Scientist: The target is a DUF721 domain-containing protein from a Poribacteria bacterium: MMQYKNTKKNLTEFQSAVVEVYRQQLAKYLPGVDILDAFATDGIIQVRLNDAAMRDFATGKRVVRLAIKVEDQFNVTLLPHVIPHEN

The starting nanobody, numbered sequentially along its chain, is: QVQLVESGGGLAQAGGSLRLSCAASGRTFDTFASAWFRQPPGKEREFVAAGIWSEGSTYYADSVKGRFTISRDNAKNTVYLQMNSLKPEDTAVYYCAAFVRSSGGSRNTIAYWGQGTQVTVSS

Here is the predicted structure of the unmutated complex.
């Protein structure tokens, strides 16, 4: 019933809780990797990250591993994307 | 039929405490996670806390960390929000949610919501 509107985010309140948990995991384990935006398409939560997510291979792996943990905890599909060079 | 009923709200002084309860009425269901959201006056509903019961993980909004604790009593099928060190900005209608996995092979979650309980914190 409660959905976020405007800005093309299209997140339900449940989905917004999932994104917030992922943000906290990133802040804890990968400081500097930040969420720029999030939206849902067809029940899939998509999270746009800053380019710190690509700073090295180990960071990229950890971004994905943290997302998989959150996916399993909340029974969702959560796809992190890196946004190349955007101001 | 399952409904969630929040209780324990009311008026508190800044620095005080309240304990919210969220009980399922009617048939029980197999929840894997629960959450609390709140809607401050004139604002959108915002996340407060979540619990993942199979592994005992809990998560909190930054504004409530260290002050609020989510928990569950499995025997009573009741979820709690212990609210300590209350501030006027905690004033809101608080809603609980229960999350149930859908059957089959899809990763869908069904959310059940309560009708809310008012918390008012005066200075």
């Amino acid at each position: 019933m409660m959905q976020y509107k405007n800005t093309k985010k299209n997140l339900t309140e449940f989905q917004s809780a999932v994104v917030e948990v992922y943000r906290q995991q990133l802040a804890k384990y990968l400081p500097g990797v930040d969420i720029l935006d999030a939206f849902a398409t067809d029940g899939i939560i998509q999270v746009r990250l800053n380019d710190a997510a690509m700073r090295d291979f180990a960071t990229g792996k950890r971004v994905v591993r943290l997302a998989i943990k959150v996916e399993d905890q909340f029974n969702v599909t959560l796809l992190p994307h890196v946004i190349p060079h955007e101001n | 039929q399952v409904q969630l009923v929040e209780s324990g709200g009311g008026l508190a002084q800044a620095g005080g405490s309240l304990r919210l309860s969220c009980a399922a009425s009617g048939r029980t269901f197999d929840t894997f996670a629960s959450a609390w959201f709140r809607q401050p006056p004139g604002k959108e509903r915002e996340f407060v806390a979540a619990g993942i019961w199979s592994e005992g993980s809990t998560y909190y909004a930054d504004s409530v960390k260290g002050r609020f604790t989510i928990s569950r009593d499995n025997a009573k099928n009741t979820v709690y929000l212990q609210m300590n060190s209350l501030k006027p900005e905690d004033t809101a209608v608080y809603y609980c949610a229960a999350f149930v996995r859908s059957s089959g092979g899809s990763r869908n979650t069904i959310a059940y919501w309560g009708q809310g309980t008012q918390v008012t914190v005066s200075s």

Colleague: All structures and binding outcomes here are predictions from a modelled interface, not measurements.

Scientist: The first step swaps the binder's Glu55 to Asp, in CDR2. What happens?

Colleague: Predicted affinity is much higher. The starting design has no reliable pose, whereas this one docks with Asp55 hydrogen-bonded to the target's Gln73. Asp keeps the charge but is one carbon shorter, which may place it better for that bond. This becomes the incumbent, the best design so far.

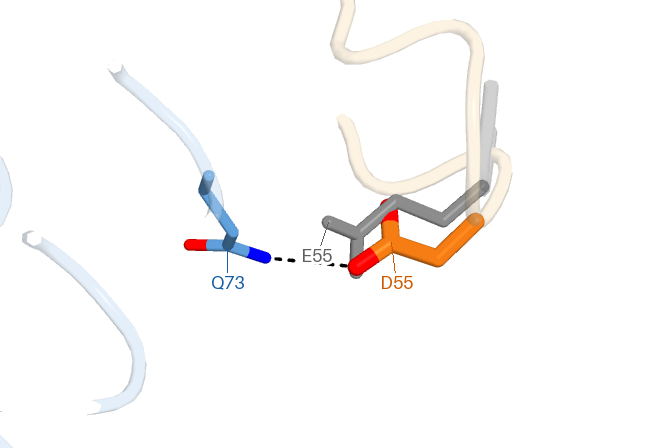
Glu55 to Asp beside Gln73, with the old side chain gray, the new one orange and target residues blue. The close-ups each come from a single predicted structure, whose polar contacts are dashed; some don't hold up in repeat predictions, and the text doesn't count them.

Scientist: What about Phe32 to Tyr, in CDR1?

Colleague: The calculation strongly disfavors it. Phe32 rests against the target's Phe74 and Asn75, and with Tyr no dependable pose emerges. The added hydroxyl may be hard to accommodate there, so Phe stays.

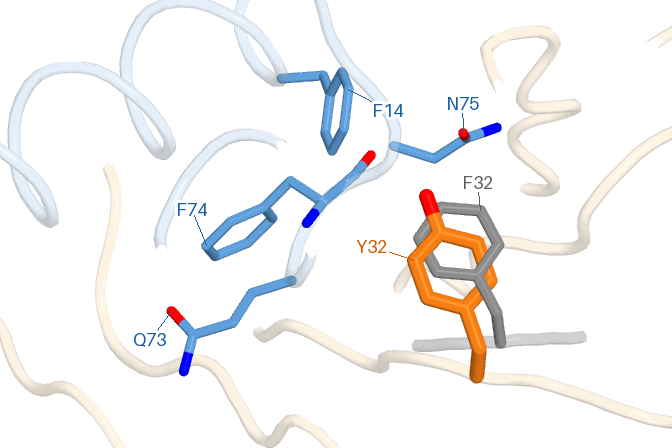
Phe32 to Tyr, with the target's Phe14, Gln73, Phe74 and Asn75.

Scientist: And Arg107 to Leu, in CDR3?

Colleague: It scores far below the incumbent. Arg107 forms a salt bridge with the target's Asp72, hydrogen-bonds to the Glu71 backbone and lies against Glu71, Asn75 and Val76. Leu has neither the charge nor a side-chain hydrogen-bond donor, which probably explains why the docking becomes uncertain.

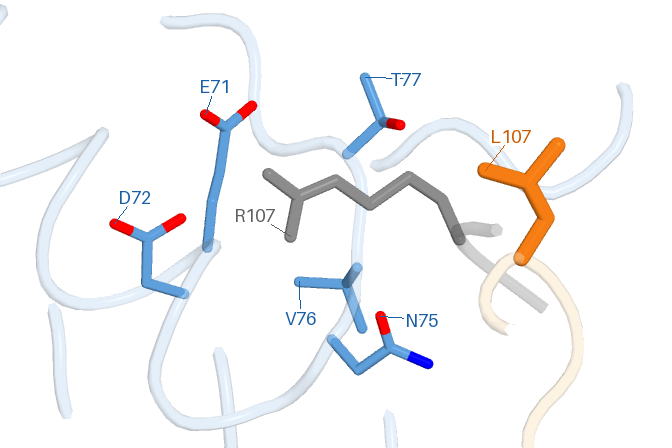
Arg107 to Leu, with target residues Glu71, Asp72, Asn75 and Val76.

Scientist: How does Tyr59 to Ser fare, in CDR2?

Colleague: The modelled interaction gets much weaker. Tyr59 packs against the target's Val21, Gln73 and Phe74 and hydrogen-bonds to Gln73. Ser keeps a hydroxyl but gives up the ring and its reach, and the model finds no trustworthy placement.

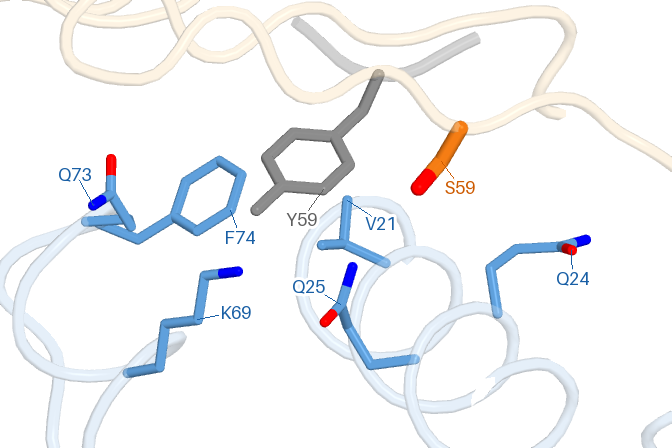
Tyr59 to Ser, near the target's Val21, Gln73 and Phe74.

Scientist: Next is Ala111 to Ile, in CDR3.

Colleague: That is favored by the calculation. Ala111 has no consistent contact with the target, but Ile reaches its Phe14, and the binder's Phe99 now also meets the target's Phe74. The larger nonpolar side chain plausibly fills space beside an aromatic ring. The incumbent now carries Asp55 and Ile111.

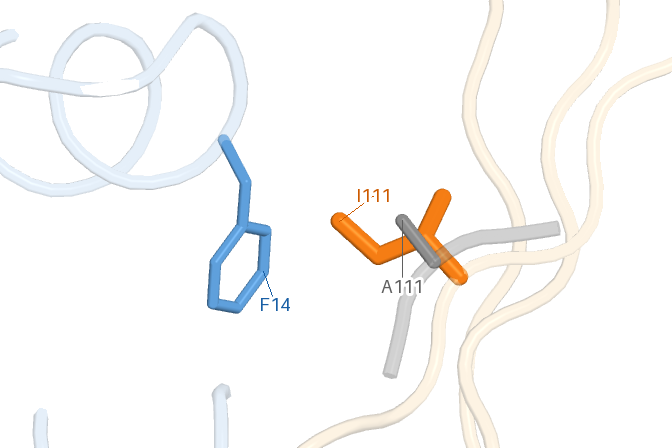
Ala111 to Ile, beside the target's Phe14.

Scientist: On that background, what does Arg107 to Tyr do?

Colleague: Predicted affinity is far lower. Tyr touches and hydrogen-bonds to the target's Thr77, but Arg's contacts disappear, including the Asp72 salt bridge. The binder's Asn108 also loses its hydrogen bond to Asn75, and Thr109 its bond to the Phe74 backbone. Arg seems to help hold this stretch of CDR3 in place.

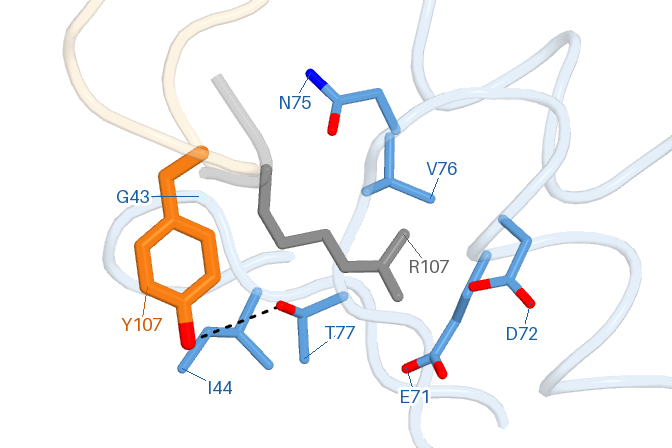
Arg107 to Tyr, with target residues including Glu71, Asp72, Asn75 and Thr77.

Scientist: And Ile52 to Leu, in CDR2?

Colleague: It falls far below the incumbent in the calculation. Ile52 sits against the target's Gln73 and Phe74, while the Leu variant cannot be placed with confidence. These side chains are equal in size, so shape is the likely issue: Ile branches at the beta carbon, Leu one carbon farther out.

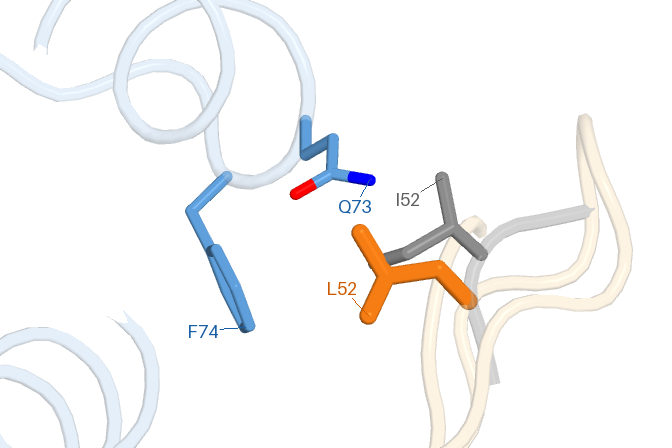
Ile52 to Leu, next to the target's Gln73 and Phe74.

Scientist: What comes of Phe99 to Tyr, in CDR3?

Colleague: A much weaker modelled interaction. Phe99 touches both Phe14 and Phe74 of the target, and Tyr keeps only Phe14. The binder's Phe47 gains contact with Glu20, but Thr109 loses its hydrogen bond to the Phe74 backbone. A hydroxyl may be unwelcome in these nonpolar surroundings.

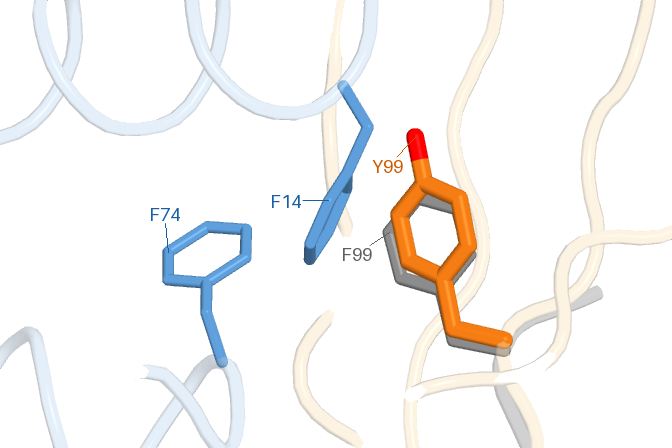
Phe99 to Tyr, with the target's Phe14 and Phe74.

Scientist: Suppose we swap Asp55 to Lys.

Colleague: The calculation disfavors that heavily. Asp55 hydrogen-bonds to the target's Gln73, and with Lys there is no credible pose. Lys reverses the charge, but Glu also gave no settled pose, so length may matter as well. Asp stays.

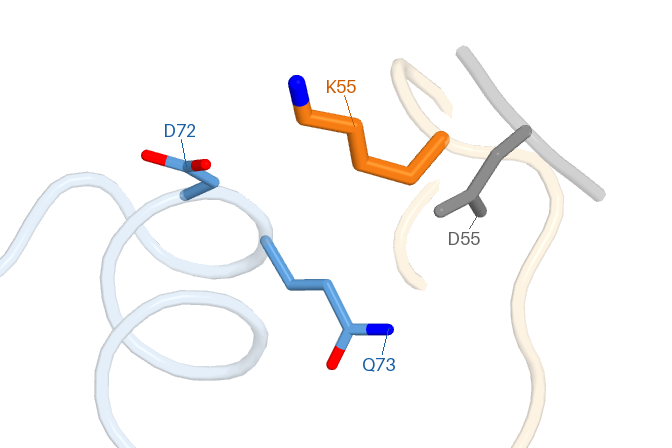
Asp55 to Lys, near the target's Asp72 and Gln73.

Scientist: What about Phe32 to Tyr again, now with Ile111 present?

Colleague: It again scores far below the incumbent. This time it docks, keeping contact with the target's Phe74 and Asn75 and adding a hydrogen bond to the Phe74 backbone. However, the binder's Thr109 loses its bonds to the backbone of both residues. The hydroxyl may compete with Thr109, so a new hydrogen bond need not be a net gain.

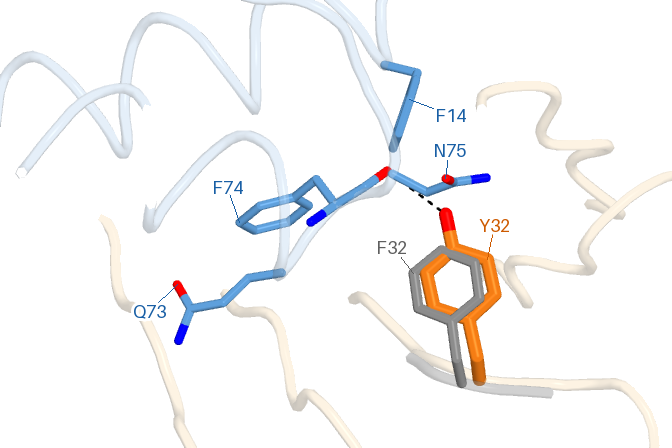
Phe32 to Tyr, with Phe74, Asn75 and nearby target residues.

Scientist: And Arg107 to Leu on this same incumbent?

Colleague: Predicted affinity is much lower here too. Leu only grazes the target's Asn75, leaving nothing of Arg's bonds to Glu71 and Asp72. Together with the Tyr result, this suggests that the site needs a long, positively charged donor.

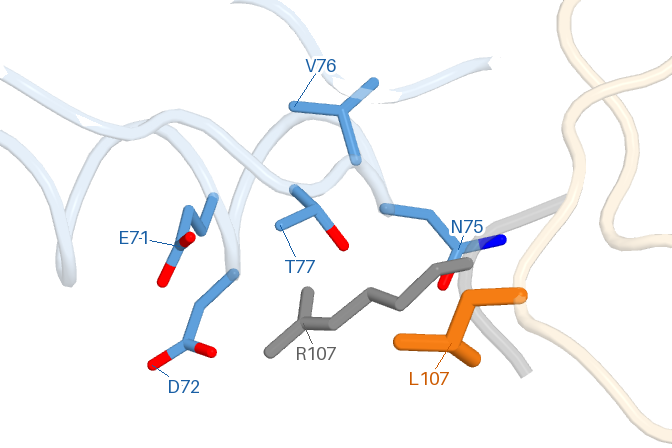
Arg107 to Leu, alongside the target's Glu71, Asp72 and Asn75.

Scientist: How about Phe99 to His?

Colleague: The modelled interaction gets weaker. His stays against the target's Phe14 but leaves Phe74, and the binder's Arg101 gains a hydrogen bond to Asn75. As with Tyr, polarity may be the cost, though the drop is smaller.

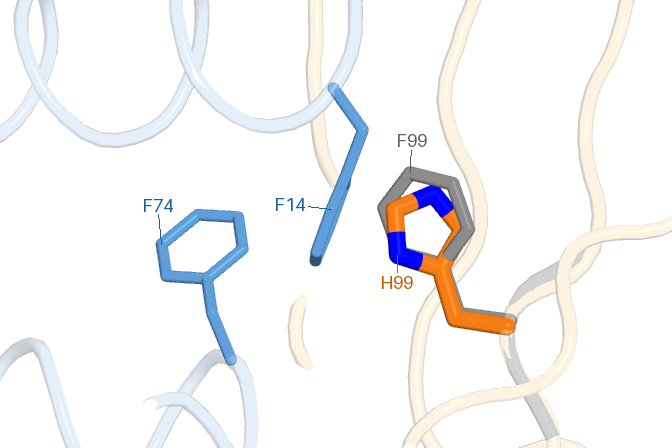
Phe99 to His, with target residues Phe14 and Phe74.

Scientist: Then Phe99 to Trp?

Colleague: It scores below the incumbent. Trp retains both target phenylalanines, but the binder's Ala50 loses contact with Phe74, and Arg107 no longer packs against Glu71. The bigger ring probably crowds the interface.

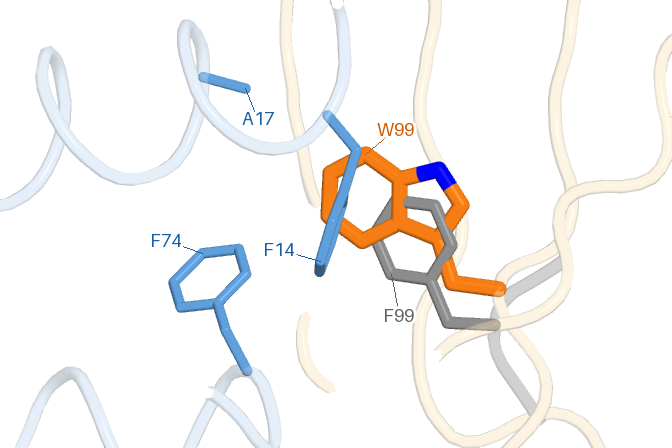
Phe99 to Trp, near the target's Phe14, Ala17 and Phe74.

Scientist: And Phe99 to Leu?

Colleague: Predicted affinity is higher. Leu keeps the target's Phe14 and gives up Phe74, as Tyr and His do, so the contacts alone don't explain the gain. A smaller, wholly nonpolar side chain may simply fit more comfortably. Leu99 joins Asp55 and Ile111 in the incumbent.

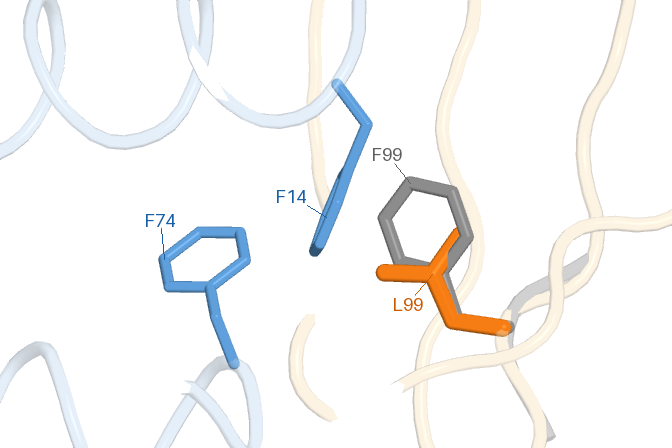
Phe99 to Leu, beside the target's Phe14 and Phe74.

Scientist: From there, what does Leu99 to Pro do?

Colleague: It is strongly disfavored by the calculation. Pro touches the target's Phe74 as well as Phe14, while the binder's Ala33 gains Gln73 and Phe74, and its Phe37 gains Phe14. Yet Phe32 comes away from Phe74 and Asn75, and Asp55 loses its bond to Gln73. Proline's constrained backbone may reshape the base of CDR3 and shift the docking. Leu stays.

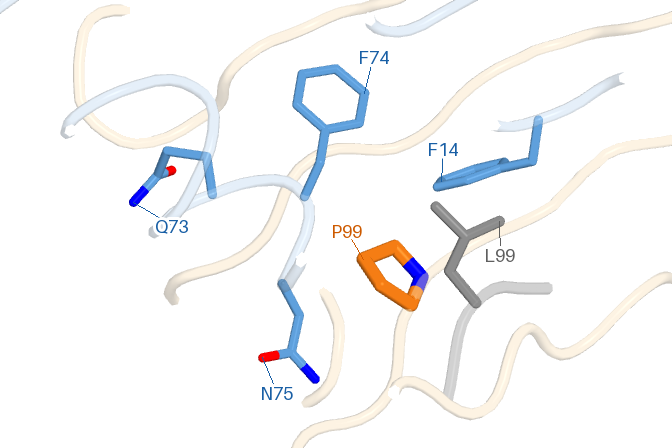
Leu99 to Pro, with the target's Phe14, Gln73, Phe74 and Asn75.

Scientist: What happens with Tyr59 to Gln?

Colleague: The modelled interaction weakens sharply, and no convincing pose remains. In the incumbent, Tyr59 spans the target's Val21, Gln25, Gln73 and Phe74 and hydrogen-bonds to Gln73. Gln, like Ser, can make hydrogen bonds, so the broad aromatic ring is probably what both lack.

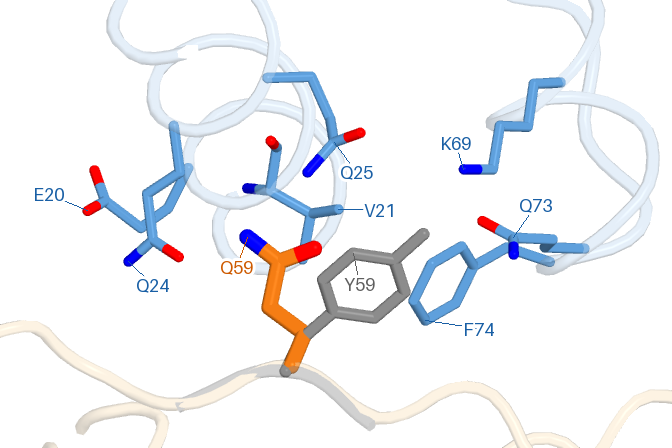
Tyr59 to Gln, laid onto the earlier design's pose, with target residues including Val21, Gln25, Gln73 and Phe74.

Scientist: And Ile52 to Val?

Colleague: It scores about level with the incumbent. Val keeps the contacts with the target's Gln73 and Phe74. It shares Ile's beta branch, which Leu lacks, supporting the idea that shape matters here. With no clear gain, Ile stays.

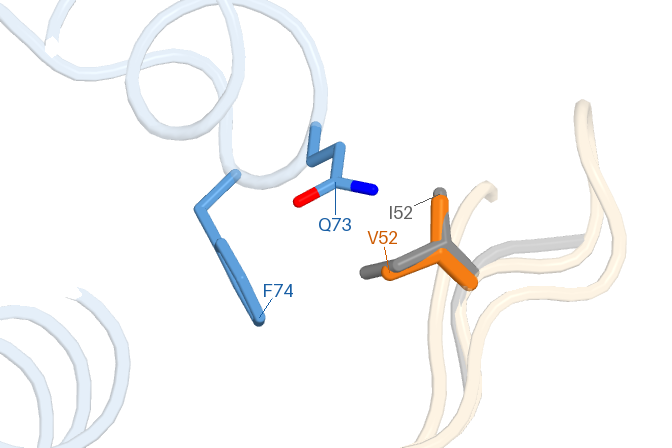
Ile52 to Val, beside target residues Gln73 and Phe74.

Scientist: What about Asn108 to Asp, in CDR3?

Colleague: Predicted affinity is essentially unchanged. Either residue hydrogen-bonds to the target's Asn75 through its own backbone, which is probably why the side-chain swap matters little. Asn stays.

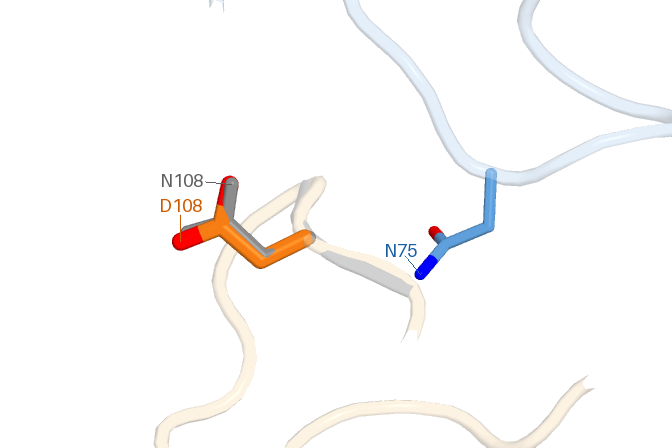
Asn108 to Asp, next to the target's Asn75.

Scientist: Which design comes out best overall?

Colleague: The one combining Glu55 to Asp, Ala111 to Ile and Phe99 to Leu. Its predicted affinity is far higher than the start's, and its interface is modelled with confidence.

Its sequence is: QVQLVESGGGLAQAGGSLRLSCAASGRTFDTFASAWFRQPPGKEREFVAAGIWSDGSTYYADSVKGRFTISRDNAKNTVYLQMNSLKPEDTAVYYCAALVRSSGGSRNTIIYWGQGTQVTVSS

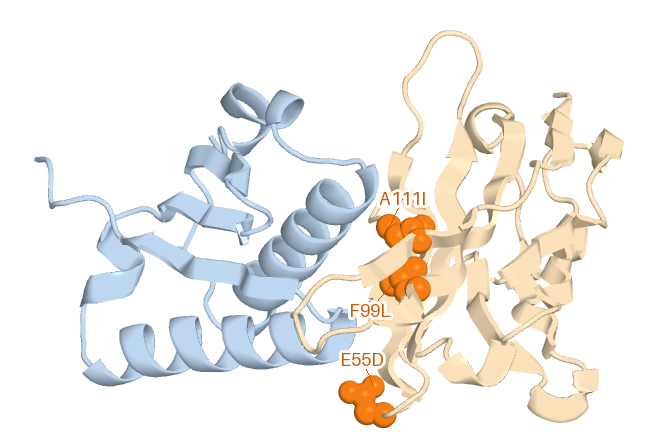
The whole final complex, with the target pale blue, the binder pale orange and the side chains that differ from the start as orange spheres.

Scientist: So what does this target want from a binder?

Colleague: The predictions favor covering two neighboring patches: the helical face carrying Phe14 and Val21, and the stretch from Glu71 to Val76, which runs from a helix through a loop into a strand.

Against the target's Phe14, they favor medium-sized nonpolar side chains, namely Leu99 and Ile111 on the binder. Around its Gln73 and Phe74, they favor Phe at binder position 32, beta-branched Ile or Val at 52, short Asp at 55 and Tyr at 59. The target's Asp72 and Glu71 backbone are best met by Arg107. The binder's Asn108 and Thr109 add hydrogen bonds around Phe74 and Asn75, and position 108 also tolerates Asp.

The binder's framework takes part too, with Phe37 and Phe47 against the helical face and salt bridges from Arg45 to the target's Glu13 and from Asp62 to its Arg23. No swap tests those positions.

The calculations argue against a hydroxyl on the ring at 32, Leu at 52, long side chains at 55, losing the ring at 59 or the Arg at 107, and polar rings, extra bulk or proline at 99. Above all, they disfavor gaining a contact at the cost of the existing hydrogen bonds around the target's Gln73, Phe74 and Asn75.